# Varying a minibinder against Arp2/3 complex subunit 3

The binder covers a surface of actin-related protein 2/3 complex subunit 3, from Sauria, where aromatic side chains and lysines project from helices and neighboring loops, beside the target's N-terminal tail. The starting design is a three-helix minibinder of 71 residues. All structures and outcomes here are computed predictions, not measurements.

Target: MPAYHSTLMDSDTKLIGNMALLPIRSQFKGPAPRETKDTDIIDEAIYYFKANVFFKNYEIKNEADRTLIYVTLYISECLKKLQKCNSKGQGEKEMYTLGITNFPIPGEPGFPLNAIYAKPANKQEEEVMRAYLQQLRQETGLRLCDKVFDPQSDKPSKWWICFVKRQFMNKSLSGPGQ

Starting binder: DPEDFIAELAEIYKDFPPDEQLKRMEQIKEMMLEDFADDDGEDPEELKKLEKEFKKMLKKIKKKMKKEKKQ

Computed backbone of the complex, before any changes:
């Protein structure tokens, strides 16, 4: 139990591949069900990040953990960009651009964890997976700007940026795997 | 603020076994002191406060470990 795991899996949770299609609170268009409660998978990932990011090995307990892993890896991508920003406004623009970047999805070359994620079963499922992952990225980036930027200085907080060199599971969404 | 950061870490790690809390807190301390010591823009007084807060937290965790070993 040294790493945190998602608490959001239940019997009604839909899957895309072997990843949980979890509800989120989002202003962005996409296939995620609407979450009306206070906490969603993105909140979990952000809260757990400062603990989970240190783990090189992570045991998947259920399909919600695969969604948690993806968001956790994306937070690291966000921090790499945000550390170079000089204002929250610049950060929000950078996060918009990063969120719509065409990252590989499970099954595609360049996705870092193909061994533990299932590829989409067909073209329709592929489109849903791509849209869901984009929606997760867009929402994560927006929320991180609210957490990372110090409201007094308008600069990225060192209390987040200090984790930028950590690499969860030795993987990166932007690298060739390692 | 160093006190707020250490309190945040303490909350995040509260459910870990004390020996894991100690290991991780020591790792974060070393990481931050090394990285921040090399950064030209760092406030020396804030770094001192950060070190002090880490020391206090590590003592607290070590005391908790001794209590739990006696149980």
């Amino acid at each position: 139990m040294p790493a945190y795991h998602s608490t959001l899996m239940d019997s009604d949770t839909k899957l895309i591949g072997n990843m949980a299609l979890l509800p989120i609170r989002s202003q962005f268009k996409g296939p995620a069900p609407r979450e009306t409660k206070d906490t969603d998978i993105i909140d979990e990932a952000i809260y757990y990040f400062k603990a989970n990011v240190f783990f090189k090995n992570y045991e998947i307990k259920n399909e919600a953990d695969r969604t948690l892993i993806y968001v956790t890896l994306y937070i690291s991508e966000c921090l790499k960009k945000l550390q170079k920003c000089n204002s929250k406004g610049q950060g929000e623009k950078e996060m918009y651009t990063l969120g719509i970047t065409n990252f590989p999805i499970p099954g595609e070359p360049g996705f870092p964890l193909n061994a533990i994620y299932a590829k989409p079963a067909n073209k329709q499922e592929e489109e849903v997976m791509r849209a869901y992952l984009q929606q997760l990225r867009q929402e994560t980036g927006l929320r991180l700007c609210d957490k990372v930027f110090d409201p007094q200085s308008d600069k990225p907080s060192k209390w987040w940026i200090c984790f930028v060199k950590r690499q969860f599971m030795n993987k990166s969404l932007s690298g060739p795997g390692q | 603020d160093p006190e707020d950061f250490i309190a945040e870490l303490a909350e995040i790690y509260k459910d870990f076994p004390p020996d894991e809390q100690l290991k991780r807190m020591e790792q974060i301390k070393e990481m931050m002191l090394e990285d921040f010591a090399d950064d030209d823009g760092e406030d020396p007084e804030e770094l001192k406060k950060l070190e002090k807060e880490f020391k206090k937290m590590l003592k607290k965790i070590k005391k908790k470990m001794k209590k739990e070993k006696k149980q």

## Y13F, F16L, E42P and L50E

Binder Y13 hydrogen-bonds to the backbone of target K50, and binder E42 pairs with target K158. Binder F16 and L50 rest against target Y4 and W159, respectively.

With these changes, predicted association is strongly disfavored relative to the start. No reliable pose emerges. Losing a hydroxyl, a salt bridge and hydrophobic packing could each contribute.

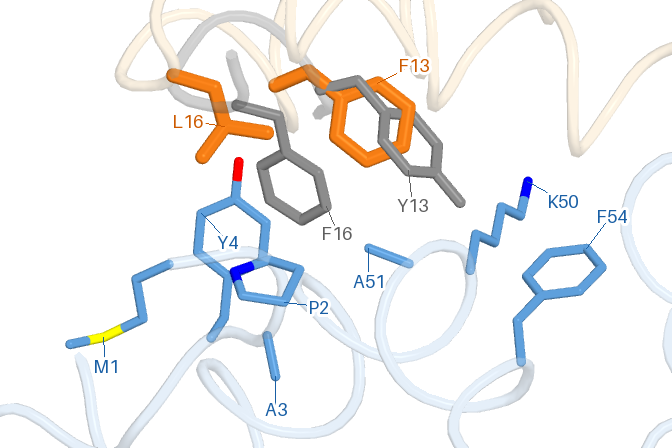
Y13F and F16L, with old side chains gray and new ones orange, near target Y4, K50 and A51 in blue. Dashes in these pictures mark polar contacts in a single prediction; a bond that most other predictions lack is treated as absent in the text.

## D15G, M31G, K49E and L50V

Binder M31, in helix 2, nestles among target F54, C162, F163 and R166. Binder D15 grazes target Y4, binder L50 meets target W159, and binder K49 has no lasting contact.

Swapping these in is predicted to weaken binding. V50 still reaches target W159, but neither glycine nor E49 holds a contact. Emptying the methionine's site is a plausible cause, though it is not isolated.

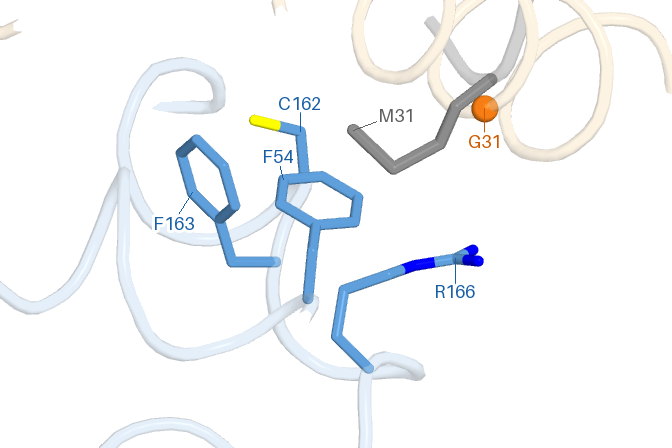
M31G beside target F54, C162, F163 and R166.

## F5W

Binder F5, in helix 1, lies against target W159 and F163.

The computed verdict on F5W is detrimental. W5 retains only target W159, and binder E8 stops packing against target K50. The larger ring may keep helix 1 from seating well.

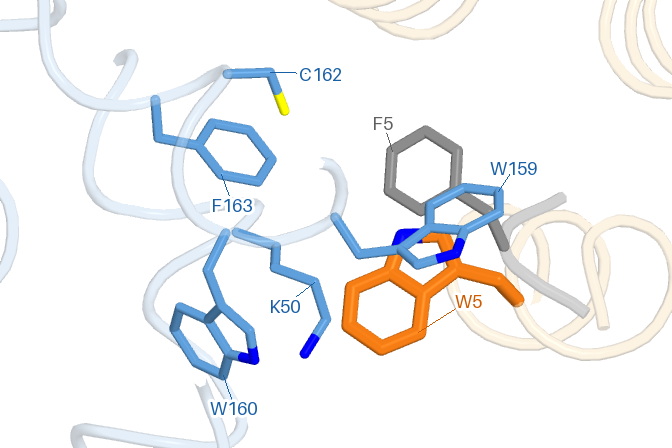
F5W near target K50, W159 and F163.

## F16L

Binder F16, in the loop after helix 1, leans on target Y4.

For the binder carrying F16L, modelled association is disfavored relative to the start. Leucine still touches target Y4, so the contacts leave the loss unexplained, though an aromatic pairing is gone.

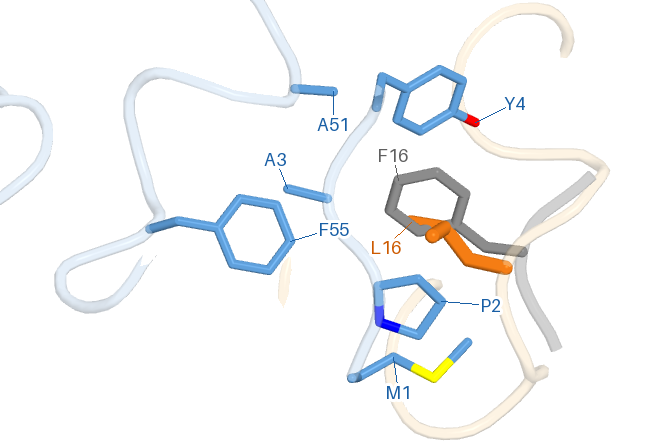
F16L near target A3, Y4 and F55.

## F36D

Binder F36, in helix 2, lies along target K158.

Swapping in F36D leaves a weaker predicted binder. D36 makes no stable contact, although binder P17 gains target P2 and binder D35 pairs with target K165. Covering the lysine's hydrocarbon stem seems more useful here than offering an opposite charge.

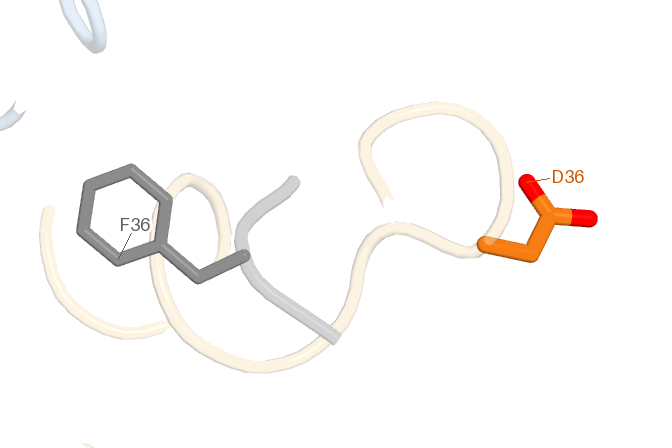
F36D, with the old binder superimposed on the new pose and no target residue near enough to draw.

## D1L, F5Y, M32E and F36H

Binder D1 grazes target W159, which binder F5 and M32 pack against. M32 also meets target C162, and binder F36 covers target K158.

The predicted verdict is strongly detrimental. Y5 loses target F163, H36 only brushes target K158, and L1 has no partner. Binder P2 and E8 lose packing too. E32 keeps the methionine's neighbors, perhaps at the cost of burying a charge.

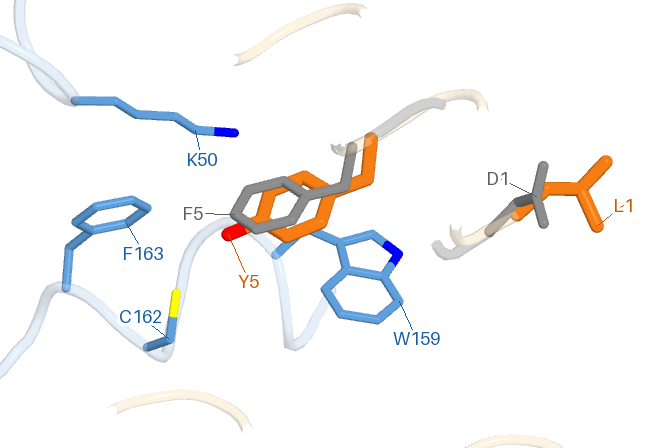
F5Y and D1L with target K50, W159 and F163.

## I28N

Binder I28, in helix 2, sits against target F54.

With I28N, computed association is disfavored relative to the start. The contact persists and binder E20 gains target P2, but a polar amide probably suits the aromatic surface less well than isoleucine does.

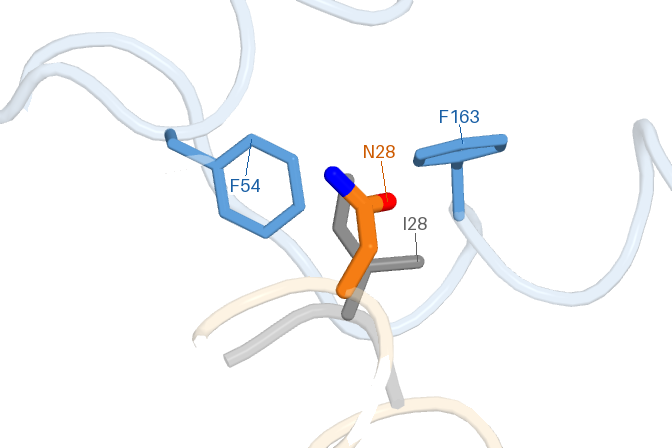
I28N beside target F54 and F163.

## D35V

Binder D35, in helix 2, only skims target C162 and K165.

Swapping in D35V gives a stronger predicted binder. Valine packs against target C162, likely extending the hydrophobic face of helix 2 where a carboxylate offers little. This variant becomes the best design so far.

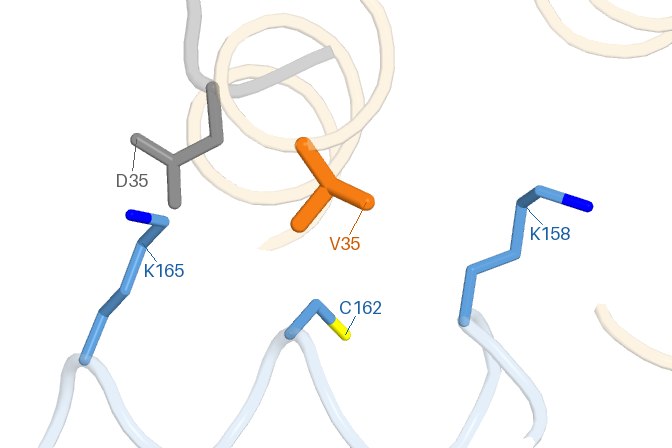
D35V among target K158, C162 and K165.

## E20Q, M31R, E46F and L50F

In the D35V design, binder E20 touches target M1, and binder M31 spans target F54, C162, F163, K165 and R166. Binder E46 and L50 meet target W159, with E46 also pairing with target K158.

The modelled verdict is strongly detrimental. R31 keeps only target F54, Q20 disengages, and the E46 salt bridge disappears, although both new phenylalanines reach target W159. Arginine may fit poorly in a hydrophobic site rimmed with positive charge.

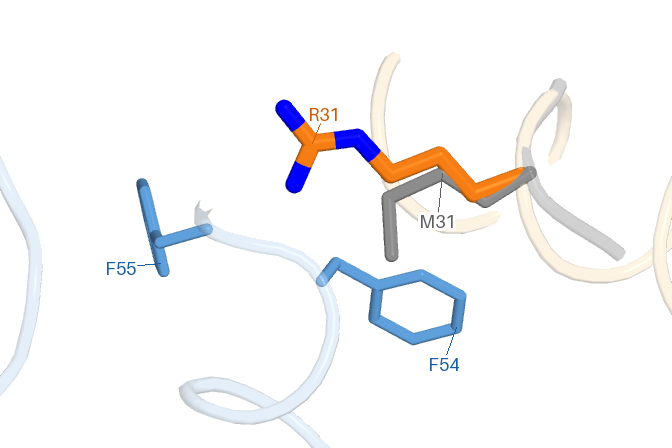
M31R near target F54 and F55, with the old binder superimposed on the new pose.

## R24P, E34I, E42D and E46D

Binder R24 rests on target F54. Salt bridges link binder E34 to target K165, and binder E42 and E46 to target K158.

Predicted association is disfavored relative to the best design so far. P24 and D42 keep their partners, while I34 and D46 lose theirs. The missing salt bridges, or proline straining helix 2, may outweigh new packing by binder V35 and F36.

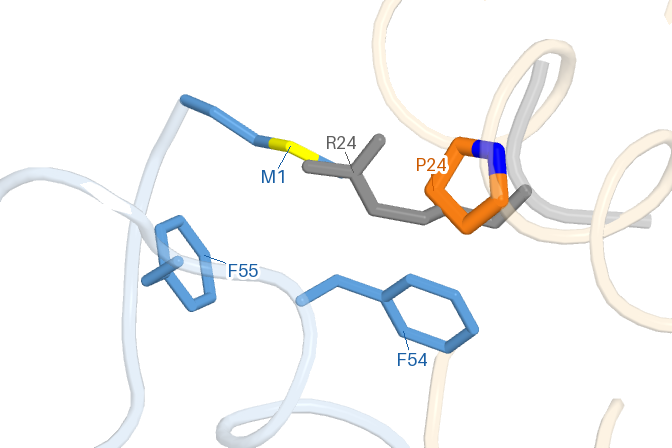
R24P near target M1, F54 and F55.

## F5Q

Binder F5 still contacts target W159 and F163.

Swapping in F5Q is expected to strengthen binding. Q5 keeps target W159, which binder I6 and L9 now reach in place of binder P2. Binder L9 also meets target K50, while binder E8 lets go of it. A flexible side chain may let helix 1 settle in a way that rings hinder. F5Q is carried forward with D35V.

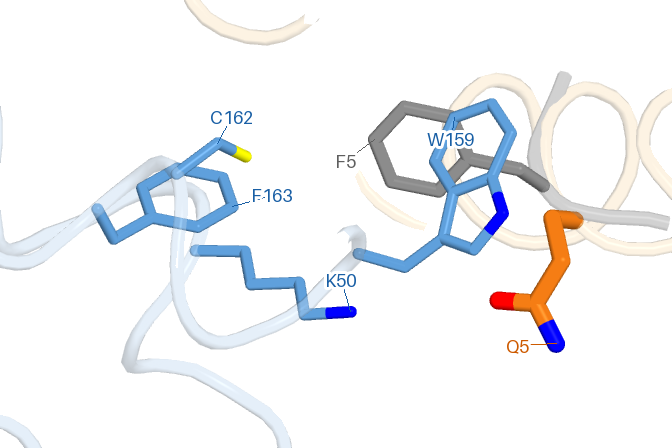
F5Q near target K50, W159 and F163.

## L9F, D15A, M32Y and F36V

Binder L9 bridges target K50 and W159, and binder D15 grazes target Y4. Binder M32 contacts target K158, W159 and C162, sharing the lysine with binder F36.

The computed verdict is detrimental. F9 adds target F163, V36 keeps the lysine, and A15 stays marginal. However, Y32 loses target C162 and binder I6 loses target W159, suggesting that the added rings crowd the tryptophan.

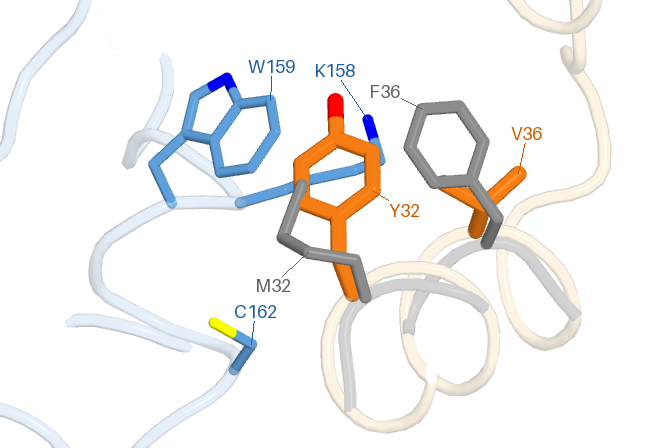
M32Y and F36V beside target K158, W159 and C162.

## Y13I, E20Y, M32I and D39W

Binder Y13 hydrogen-bonds to target K50, and binder E20 skims target M1. Binder M32 and D39 both contact target K158, the latter with a salt bridge.

For this variant, modelled association is strongly disfavored relative to the best design so far. I13 merely grazes target A51, I32 leaves the lysine, and W39 packs there without pairing charges. Y20 gains target M1 and P2, apparently too little to offset the lost polar interactions and packing.

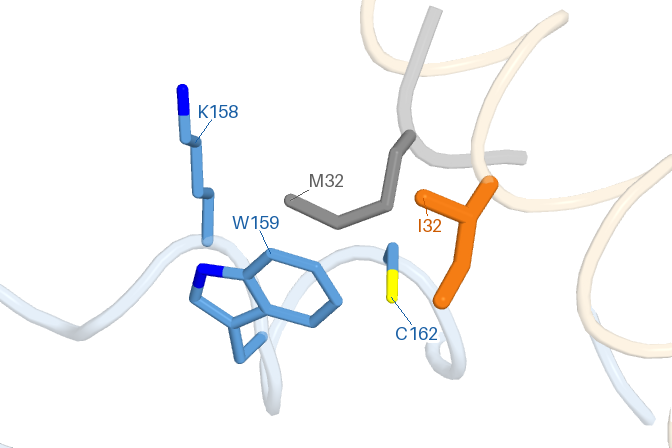
M32I beside target K158, W159 and C162.

## Y13H, F16L, P18L and R24N

Binder Y13 bonds to the backbone of target K50, and binder F16 touches target P2 and Y4. Binder R24 meets target F54, while binder P18 has no regular partner.

Swapping these in yields a stronger predicted binder. H13 preserves the hydrogen bond, N24 keeps target F54, and L18 stays off the interface. L16 contacts target A3, Y4 and F55, and binder D15 gains a backbone hydrogen bond to target Y4. Since F16L alone is unfavorable in the starting design, this loop fit probably depends on other changes. All four are carried forward.

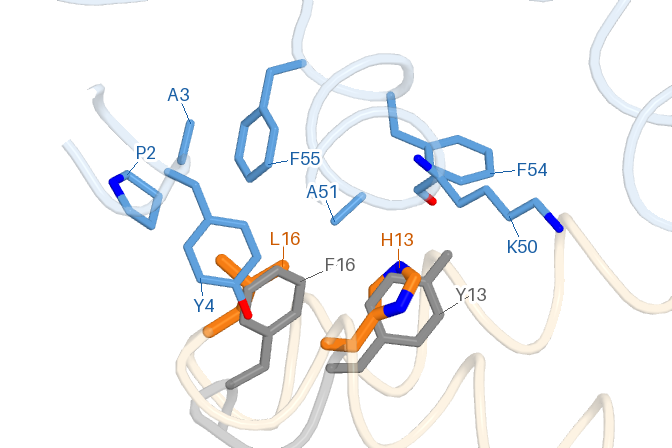
F16L and Y13H among target A3, Y4, K50, A51 and F55.

## D15G

Binder D15 now packs against target Y4 and shares a backbone hydrogen bond with it.

The predicted verdict on D15G is inconsequential. Glycine keeps the bond, suggesting that the side chain matters little, although binder I12 loses target K50. D15 is retained.

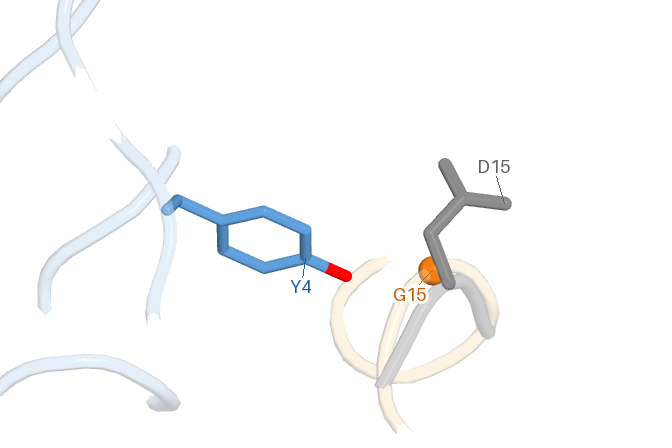
D15G beside target Y4.

## E20Q

Binder E20, in helix 2, now rests against target F55.

With E20Q, computed association is on par with the best design so far. Glutamine makes the same contact, which apparently needs no charge. E20 is retained.

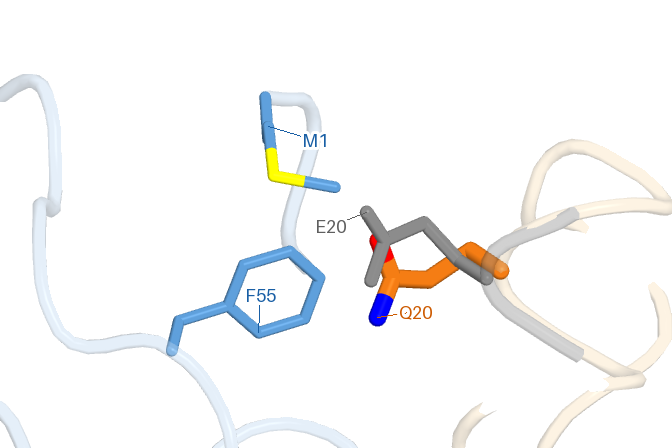
E20Q near target M1 and F55.

## The resulting design and what this target wants

The best design overall carries F5Q, Y13H, F16L, P18L, R24N and D35V. It is predicted to be far better than the start, with a confidently modelled interface.

Final binder: DPEDQIAELAEIHKDLPLDEQLKNMEQIKEMMLEVFADDDGEDPEELKKLEKEFKKMLKKIKKKMKKEKKQ

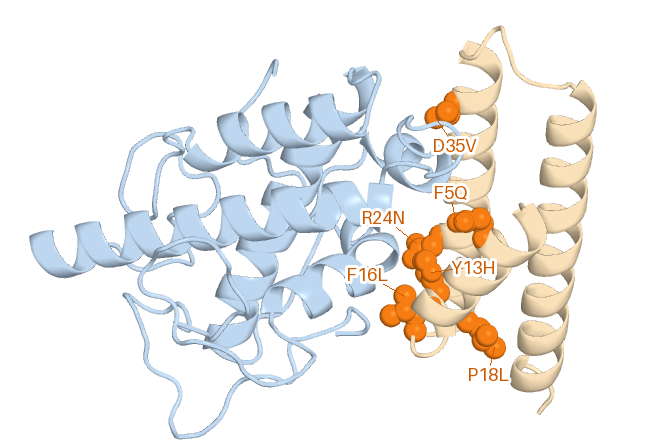
The final complex, with the target pale blue, the binder pale orange and side chains that differ from the start as orange spheres.

The predictions favor a hydrophobic face on binder helix 2, with I28, M31, M32, V35 and F36 covering target F54, W159, C162, F163 and the stem of K158. Single changes support nonpolar side chains at binder positions 28, 35 and 36, while evidence for the methionines comes only from combined changes.

On binder helix 1, they favor glutamine over an aromatic ring at position 5, with I6 and L9 against target W159. Binder position 13 appears to need a hydrogen-bond donor for the backbone of target K50. The following loop holds target Y4, with leucine at binder position 16 suitable only in context. At the rim, acidic binder residues E34, D39 and D42 complement target K165 and K158.

The modelled losses argue against polar replacements on the hydrophobic face of helix 2 and against extra ring bulk around target W159. Less directly, they also argue against giving up salt bridges to the target's lysines.